Designing a minibinder for a MerR family regulator

This site poses a problem of mixed chemistry. Its largely helical surface places leucine, methionine and phenylalanine close to charged and polar groups, so a binder must cover nonpolar patches without stranding groups that need water or a bonding partner. The target is a MerR family transcriptional regulator from Nitrobacteraceae, possibly just one domain of it.

Target sequence: MQIGELARRFDVAPSKIRFLEDEGLVQPVRRTQAGYREYDESSADALSMILQAQSLGFTLDEIKGALAETKRHGLRHDYLIGQIARKLSELDRHIAQAQELRARLVCASKELKTRMKNGAKCDTRPAAPPPIRTNKPRPPQRGHRRIPAIAG

Starting binder, 90 residues: GLSPTQRAYAGFYIVFGLPYARLIVRRMEAATDPATLERLNRVFQVVLEQHERFLKASGDSPEAIAADRAAMREVERTYRRVYRRKRAAL

Modelled complex:
Amino acid sequence: MQIGELARRFDVAPSKIRFLEDEGLVQPVRRTQAGYREYDESSADALSMILQAQSLGFTLDEIKGALAETKRHGLRHDYLIGQIARKLSELDRHIAQAQELRARLVCASKELKTRMKNGAKCDTRPAAPPPIRTNKPRPPQRGHRRIPAIAG
Amino acid sequence: GLSPTQRAYAGFYIVFGLPYARLIVRRMEAATDPATLERLNRVFQVVLEQHERFLKASGDSPEAIAADRAAMREVERTYRRVYRRKRAAL
């Protein structure tokens, strides 16, 4: 099958398949005389596996590592269960960090509402503004750190 | 028979197939247009066929195979209910 049929089968853009080919994860089995890539069921199986793992939050590097392990040592259910447990721990850390940030924003909101109420009644000089928070977008995950509280 | 590449992937299909099938069903619940629903339906059918093929070739015990099939059949029943409802509504 050619790239268009493979892409339609798995509901992905052909560019996704070309990207995975460049990463060494999906391979055509040959080229036609006109130079078009041809894929077979082995290519389709590889694509499907990668899409399934990515849907569960595994990175391409993690997928490559798991494939290399499986090729060296064969199928190991305990290995794959361990990889899922590691991913769950990463997600738990991210959830905890997000919950902590949310709690800090709730406190800031409550503090601002109290200041507005009190400032409207008695302020002959502006009250000190609440601490300035740095609300930058979170960078792509590379090592986890708690988001520090920033006092303005 | 599975190719050498397919054998390397067999464990992934057994482990990831059920969670992925469930995710497709959740995406069907969220679908807002018929074209998206039908694309998800096609993907779901491919996933079912691939999962069964790799399960048969897995070399797992008959008990483990039967348990996995039962779990996938439960997902498929949910899929059919969701697909029929969404198709009628969209």

Every structure and binding outcome here is a computer prediction, not a measurement. The binder meets the target through the first two of its three helices. All mutations are in the binder, and each candidate is made from and compared with the current lead, initially the starting design.

1. Q: What do Val46→Thr and Asp68→Thr do together? A: The candidate outperforms the start in silico and becomes the current lead. In helix 2, Val46 touches target Arg9 and Phe10, while the similarly shaped but more polar threonine keeps only Phe10. Position 68, in helix 3, has no lasting target contact either way. These contacts do not explain the gain, and neither mutation can be credited alone.

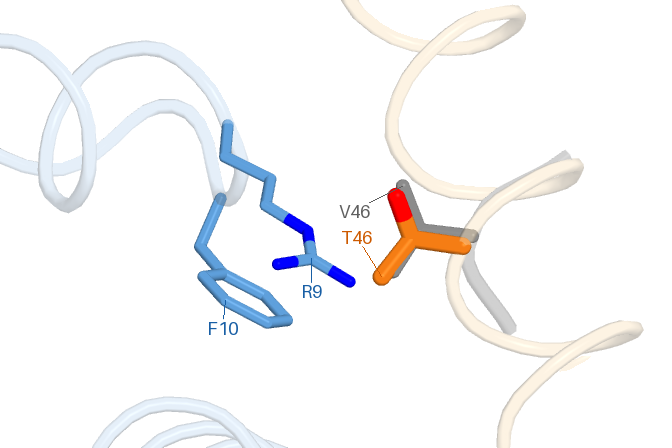
Val46→Thr beside target Arg9 and Phe10, with the old side chain gray, the new one orange and target residues blue. These views use one predicted model apiece and draw its polar contacts as dashes; the text goes by what most predictions agree on, which may be fewer bonds.

2. Q: How does Phe12→Tyr with Arg53→Ser fare? A: It underperforms badly in silico, with no reliable binding mode. Phe12, in helix 1, nestles among target Met49, Ala66, Leu67, Thr70 and Leu80, while Arg53, in helix 2, forms a salt bridge with target Asp45. Burying a hydroxyl or removing that charge pair could each be costly.

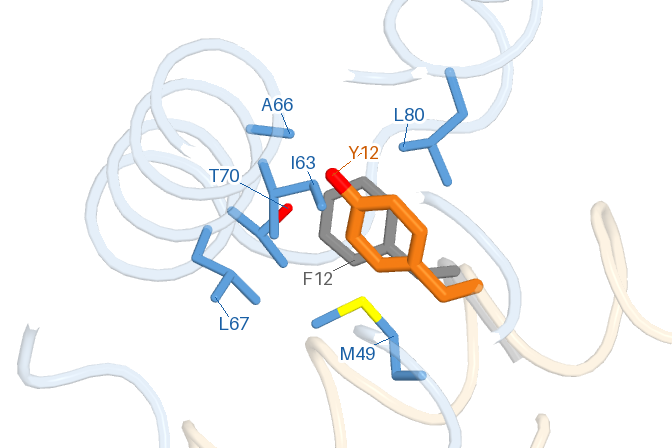
Phe12→Tyr among target Met49, Ala66, Leu67, Thr70 and Leu80.

3. Q: What follows from Tyr20→Phe? A: In silico, the candidate underperforms. Both rings lie against target Gln52 and Ser55, and the binder's Gly17 backbone gains a hydrogen bond to that glutamine. Tyrosine's hydroxyl may suit these polar neighbours, although no specific bond accounts for the preference.

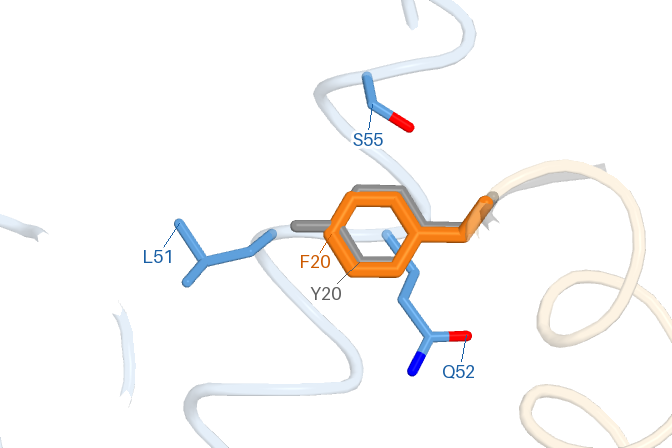
Tyr20→Phe near target Gln52 and Ser55.

4. Q: What about Val15→Arg in helix 1? A: This underperforms by a wide margin in silico, and the binder cannot be placed with confidence. Val15 rests on target Leu80, a nonpolar contact that probably accommodates a long, charged side chain poorly.

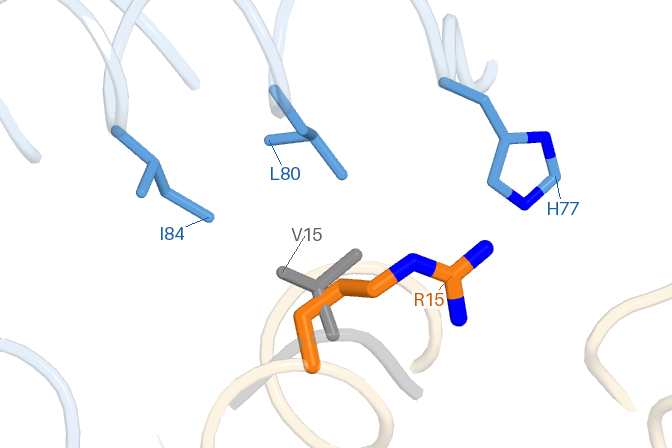
Val15→Arg near target His77, Leu80 and Ile84.

5. Q: How do Tyr13→Leu and Thr46→Tyr combine? A: The pair underperforms severely in silico, leaving the binding mode uncertain. Tyr13 lies across target Asp45, Ser48, Met49 and Gln52, hydrogen bonding to the backbone of Asp45 and Met49. Leucine offers neither ring nor hydroxyl, while tyrosine may be too bulky where Thr46 meets target Phe10. Either could be responsible.

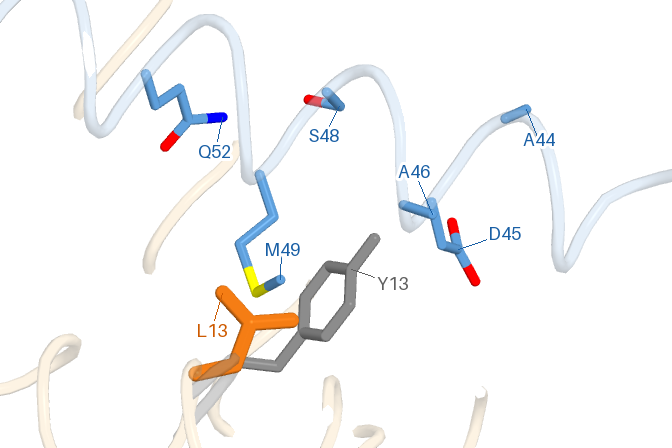
Tyr13→Leu beside target Asp45, Ser48, Met49 and Gln52.

6. Q: What happens with Tyr9→Phe and Tyr20→Asp? A: The candidate falls far behind in silico, and no dependable complex emerges. Tyr9, in helix 1, contacts target Ala46, Met49 and Leu67, and phenylalanine removes only its hydroxyl. Aspartate replaces the whole ring facing target Gln52 and Ser55 with a small charged group, a more drastic change, but the effects are not separated.

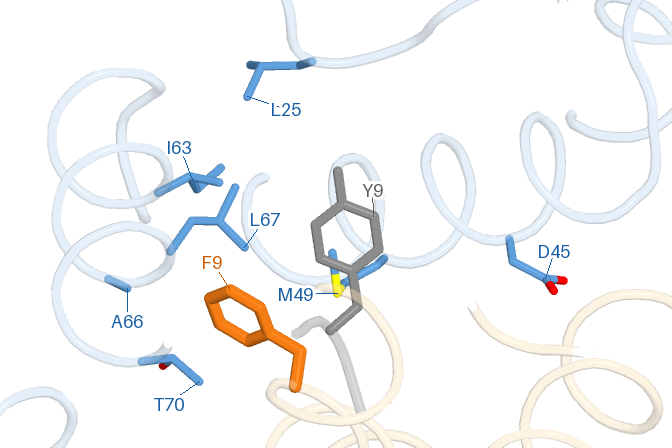
Tyr9→Phe near target Asp45, Met49 and Leu67.

7. Q: What comes of Tyr13→Phe with Val75→Ile? A: This candidate outperforms in silico, and both mutations enter the current lead. Phe13 gives up tyrosine's hydrogen bonds but still covers target Asp45, Ser48, Met49 and Gln52, while the binder's Gly17 backbone bonds to that glutamine. Position 75, in helix 3, makes no persistent target contact before or after. The ring's packing may matter more than the hydroxyl.

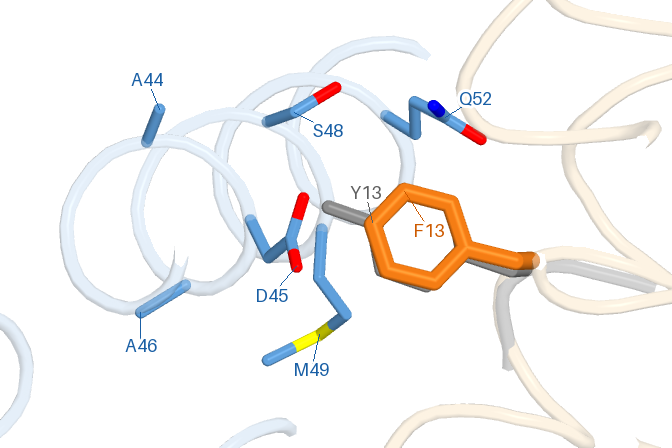
Tyr13→Phe against target Asp45, Ser48, Met49 and Gln52.

8. Q: What does Phe13→Tyr do with the binder's Ile75 retained? A: The reversal underperforms in silico. Tyrosine now only grazes target Gln52, losing phenylalanine's contacts with target Asp45, Ser48 and Met49. This isolates a preference for phenylalanine in this background, though it is unclear why tyrosine sits differently than before.

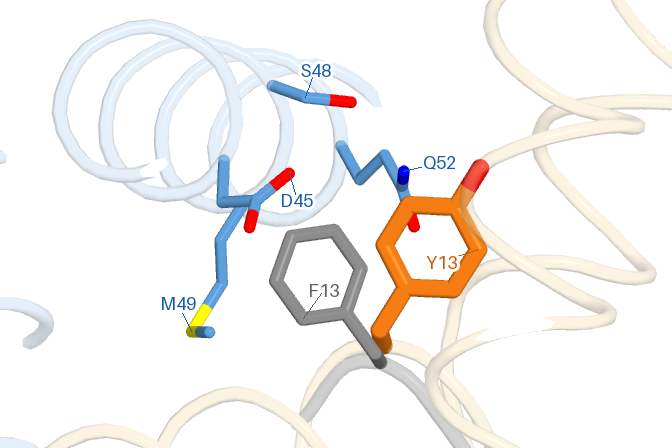
Phe13→Tyr near target Asp45, Ser48, Met49 and Gln52.

9. Q: How do Arg39→Lys and Gln50→Arg fare in helix 2? A: Together they underperform in silico. Lys39 still touches target Asp11 but loses arginine's salt bridge. Arg50 trades glutamine's hydrogen bonds to target Asp45 and Ser48 for salt bridges with target Glu41 and Asp45 and contacts with Phe10 and Ala44. It also approaches the target's positive Arg9, so repulsion, the lost bonds or both may outweigh the new pairings.

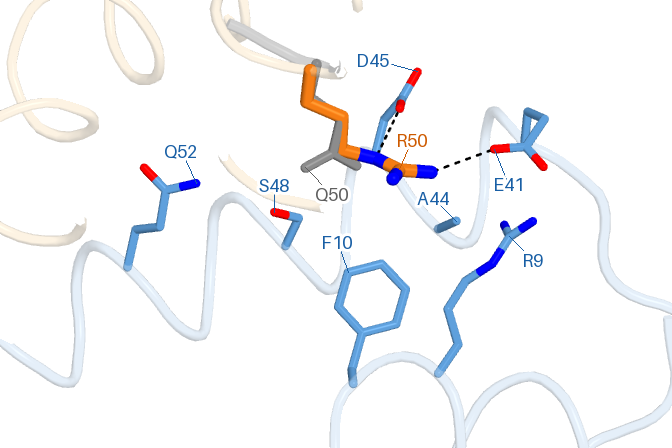
Gln50→Arg among target Arg9, Glu41, Asp45 and Ser48.

10. Q: What is the effect of Phe13→Lys? A: The candidate underperforms heavily in silico. Lysine merely brushes target Gln52, abandoning the surface that phenylalanine covers on target Asp45, Ser48 and Met49. A nearby acid is apparently no reason to exchange a well-seated ring for a flexible cation.

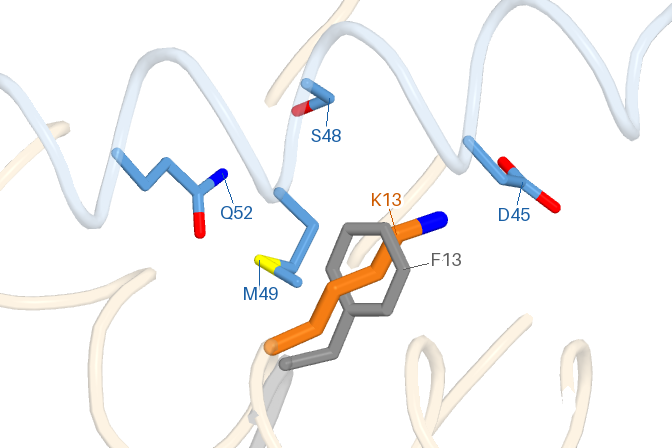
Phe13→Lys near target Asp45, Ser48, Met49 and Gln52.

11. Q: What results from Gly11→Pro plus Tyr20→Ile? A: In silico, the pair underperforms by a long way. Gly11 scarcely reaches target Leu75, whereas proline contacts both it and target Thr70. Ile20 keeps target Gln52 but exchanges Ser55 for Leu56, and the binder shifts. Binder Ile24 and Gln50 find target Ile150 and Gln52, respectively, but Phe12 leaves target Leu80, Phe16 leaves target Ala53 and the Gly17 bond disappears. Disturbing those aromatic contacts may be the cost.

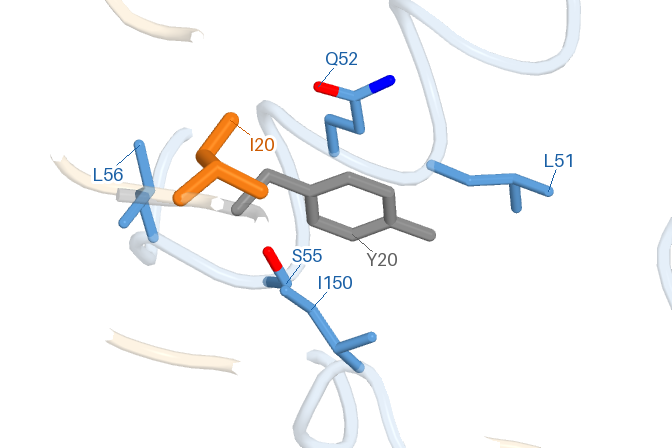
Tyr20→Ile near target Gln52, Ser55, Leu56 and Ile150.

12. Q: What about Tyr9→Arg with Tyr20→Met? A: This combination underperforms sharply in silico and yields no trustworthy placement. It removes both the ring against target Ala46, Met49 and Leu67 and the ring against target Gln52 and Ser55. Flexible chains may replace these flat surfaces poorly, though the share of each is unknown.

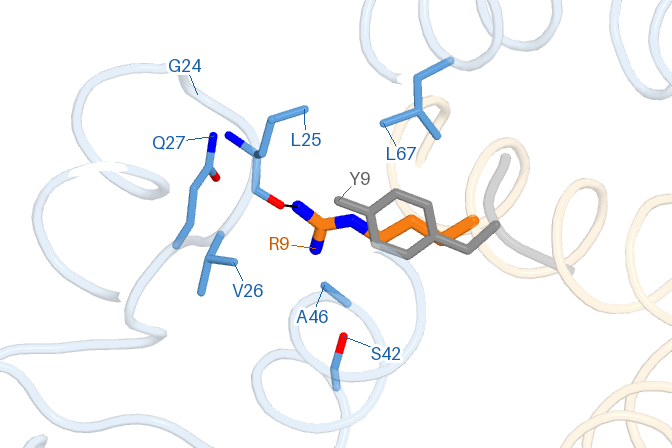
Tyr9→Arg near target Ser42, Ala46 and Leu67.

13. Q: What does Gly11→Pro do alone? A: It outperforms in silico and joins the current lead. Proline again reaches target Thr70 and Leu75, where glycine offers almost nothing. Binder Gln6 gains contact with target Ser42, while the Gly17 bond is lost. Proline often disrupts helices, but here its ring plausibly fills spare space. The result also points to Ile20 as the liability in candidate 11.

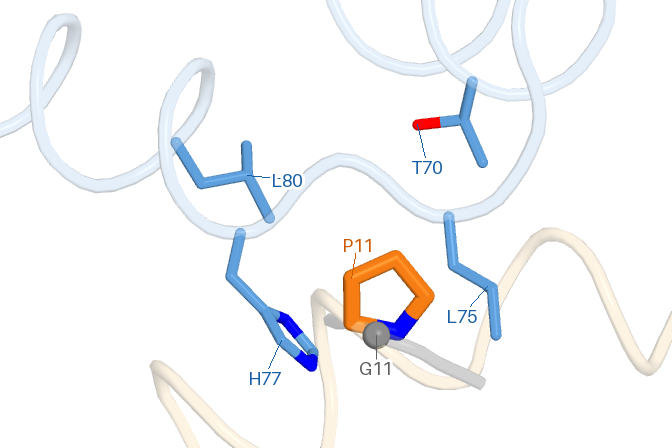
Gly11→Pro beside target Thr70 and Leu75.

14. Q: How does Leu23→Gln in helix 1 compare? A: It roughly ties in silico and is not kept. Leucine hardly meets target Ser55, while glutamine touches the target's terminal Gly152. Binder Arg27 gains a salt bridge with target Asp11, and Thr46 reaches target Arg9. Extra contacts need not improve predicted binding.

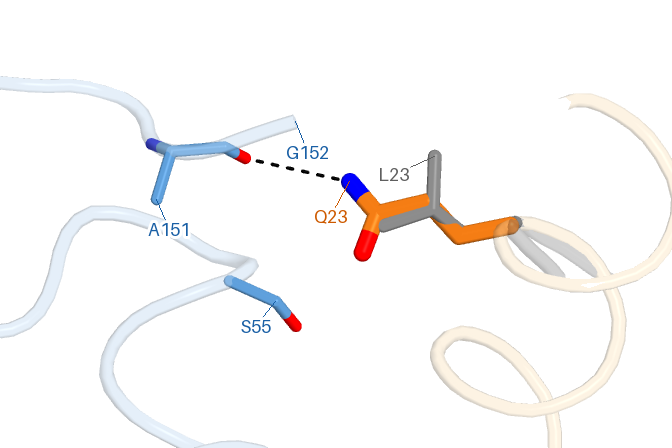
Leu23→Gln near target Ser55 and Gly152.

15. Q: What follows from Tyr9→Arg with Pro11→Gly? A: The candidate underperforms in silico. The new arginine hydrogen bonds to target Ser42 instead of covering target Asp45, Ala46, Met49 and Leu67, and glycine only skims target Leu75 and Leu80. The binder's Gly17 bond returns, but Gln6 loses target Ser42 and Asp45, and Phe12 loses target Leu80. Undoing proline is already expected to hurt, so arginine's own cost is unresolved.

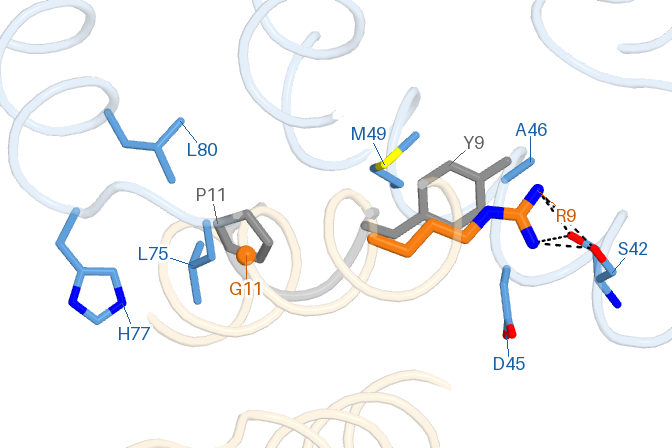
Tyr9→Arg and Pro11→Gly near target Ser42, Ala46, Met49 and Leu75.

16. Q: What does Thr78→Asp change? A: Performance in silico is about level, and the current lead stays. Neither residue at this helix 3 position maintains contact with the target, which probably explains why the added charge matters little.

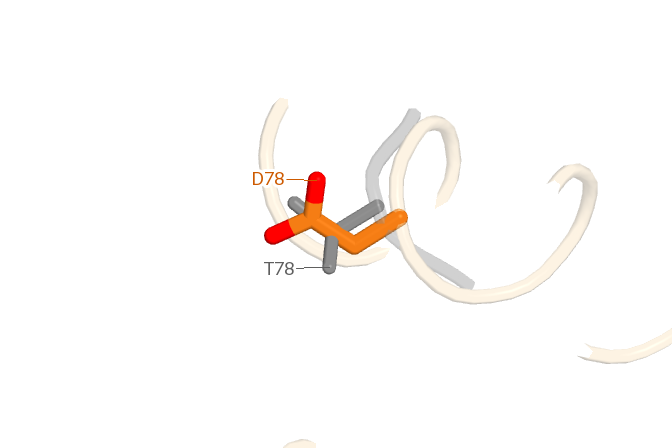
Thr78→Asp, with no target residue close enough to be drawn.

17. Q: And Val47→Thr in helix 2? A: It performs much like the current lead in silico and is not adopted. Both side chains only graze target Gln52, so swapping a methyl for a hydroxyl seems to have little at stake.

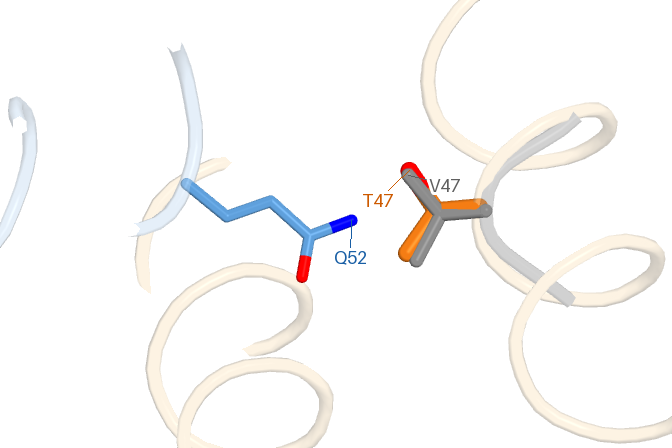
Val47→Thr near target Gln52.

18. Q: How do Tyr20→Arg and Phe54→Tyr fare? A: They underperform greatly in silico. Arg20 keeps target Gln52 but loses Ser55, and binder Phe16 loses target Ala53. In helix 2, Tyr54 retains phenylalanine's contact with target Asp45 and adds a hydrogen bond to it. Earlier results make position 20 the likelier cause, but it is not isolated here.

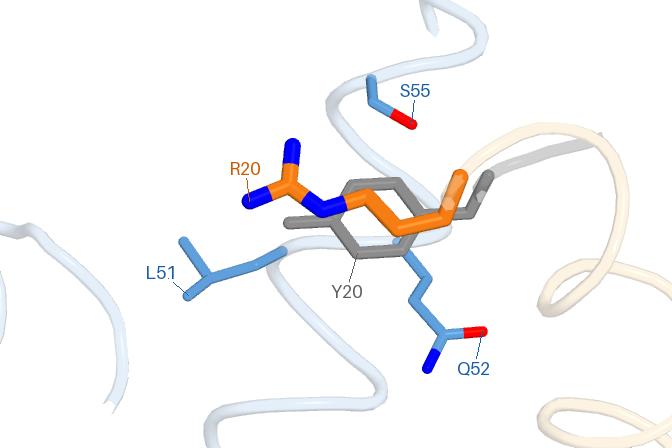
Tyr20→Arg near target Gln52 and Ser55.

The best design is candidate 13, carrying Gly11→Pro, Tyr13→Phe, Val46→Thr, Asp68→Thr and Val75→Ile. It far outperforms the start in silico, with a confidently predicted interface.

Final sequence: GLSPTQRAYAPFFIVFGLPYARLIVRRMEAATDPATLERLNRVFQTVLEQHERFLKASGDSPEAIAATRAAMREIERTYRRVYRRKRAAL

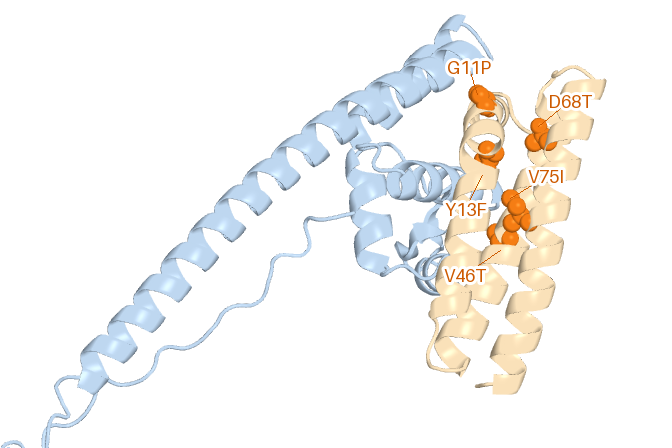
The final complex, with the target pale blue, the binder pale orange and side chains that differ from the start as orange spheres.

For this target, the predictions favor a binder whose first helix presents rings and compact nonpolar groups. Phe13 covers the target surface around Met49, Pro11 meets target Thr70 and Leu75, and Val15 meets target Leu80. Tyr20 suits target Gln52 and Ser55, and every candidate replacing it underperforms, though only phenylalanine is tested alone. Tyr9 and Phe12 flank target Met49 and Leu67, and Phe16 lies among target Ala53, Leu56, Phe58 and Ile84. The case for these last rings rests on modelled contacts and, for Tyr9 and Phe12, paired mutations.

Polar partners complete the predicted interface: binder Arg39 for target Asp11, Gln6 and Arg53 for target Asp45, and Gln50 for target Asp45 and Ser48, with a small residue at binder position 46 beside target Phe10. The predictions argue against lysine at binder position 13, arginine at 15 and, less certainly, a positive charge near target Arg9. Added hydrogen bonds and salt bridges appear to be poor compensation for disturbed packing.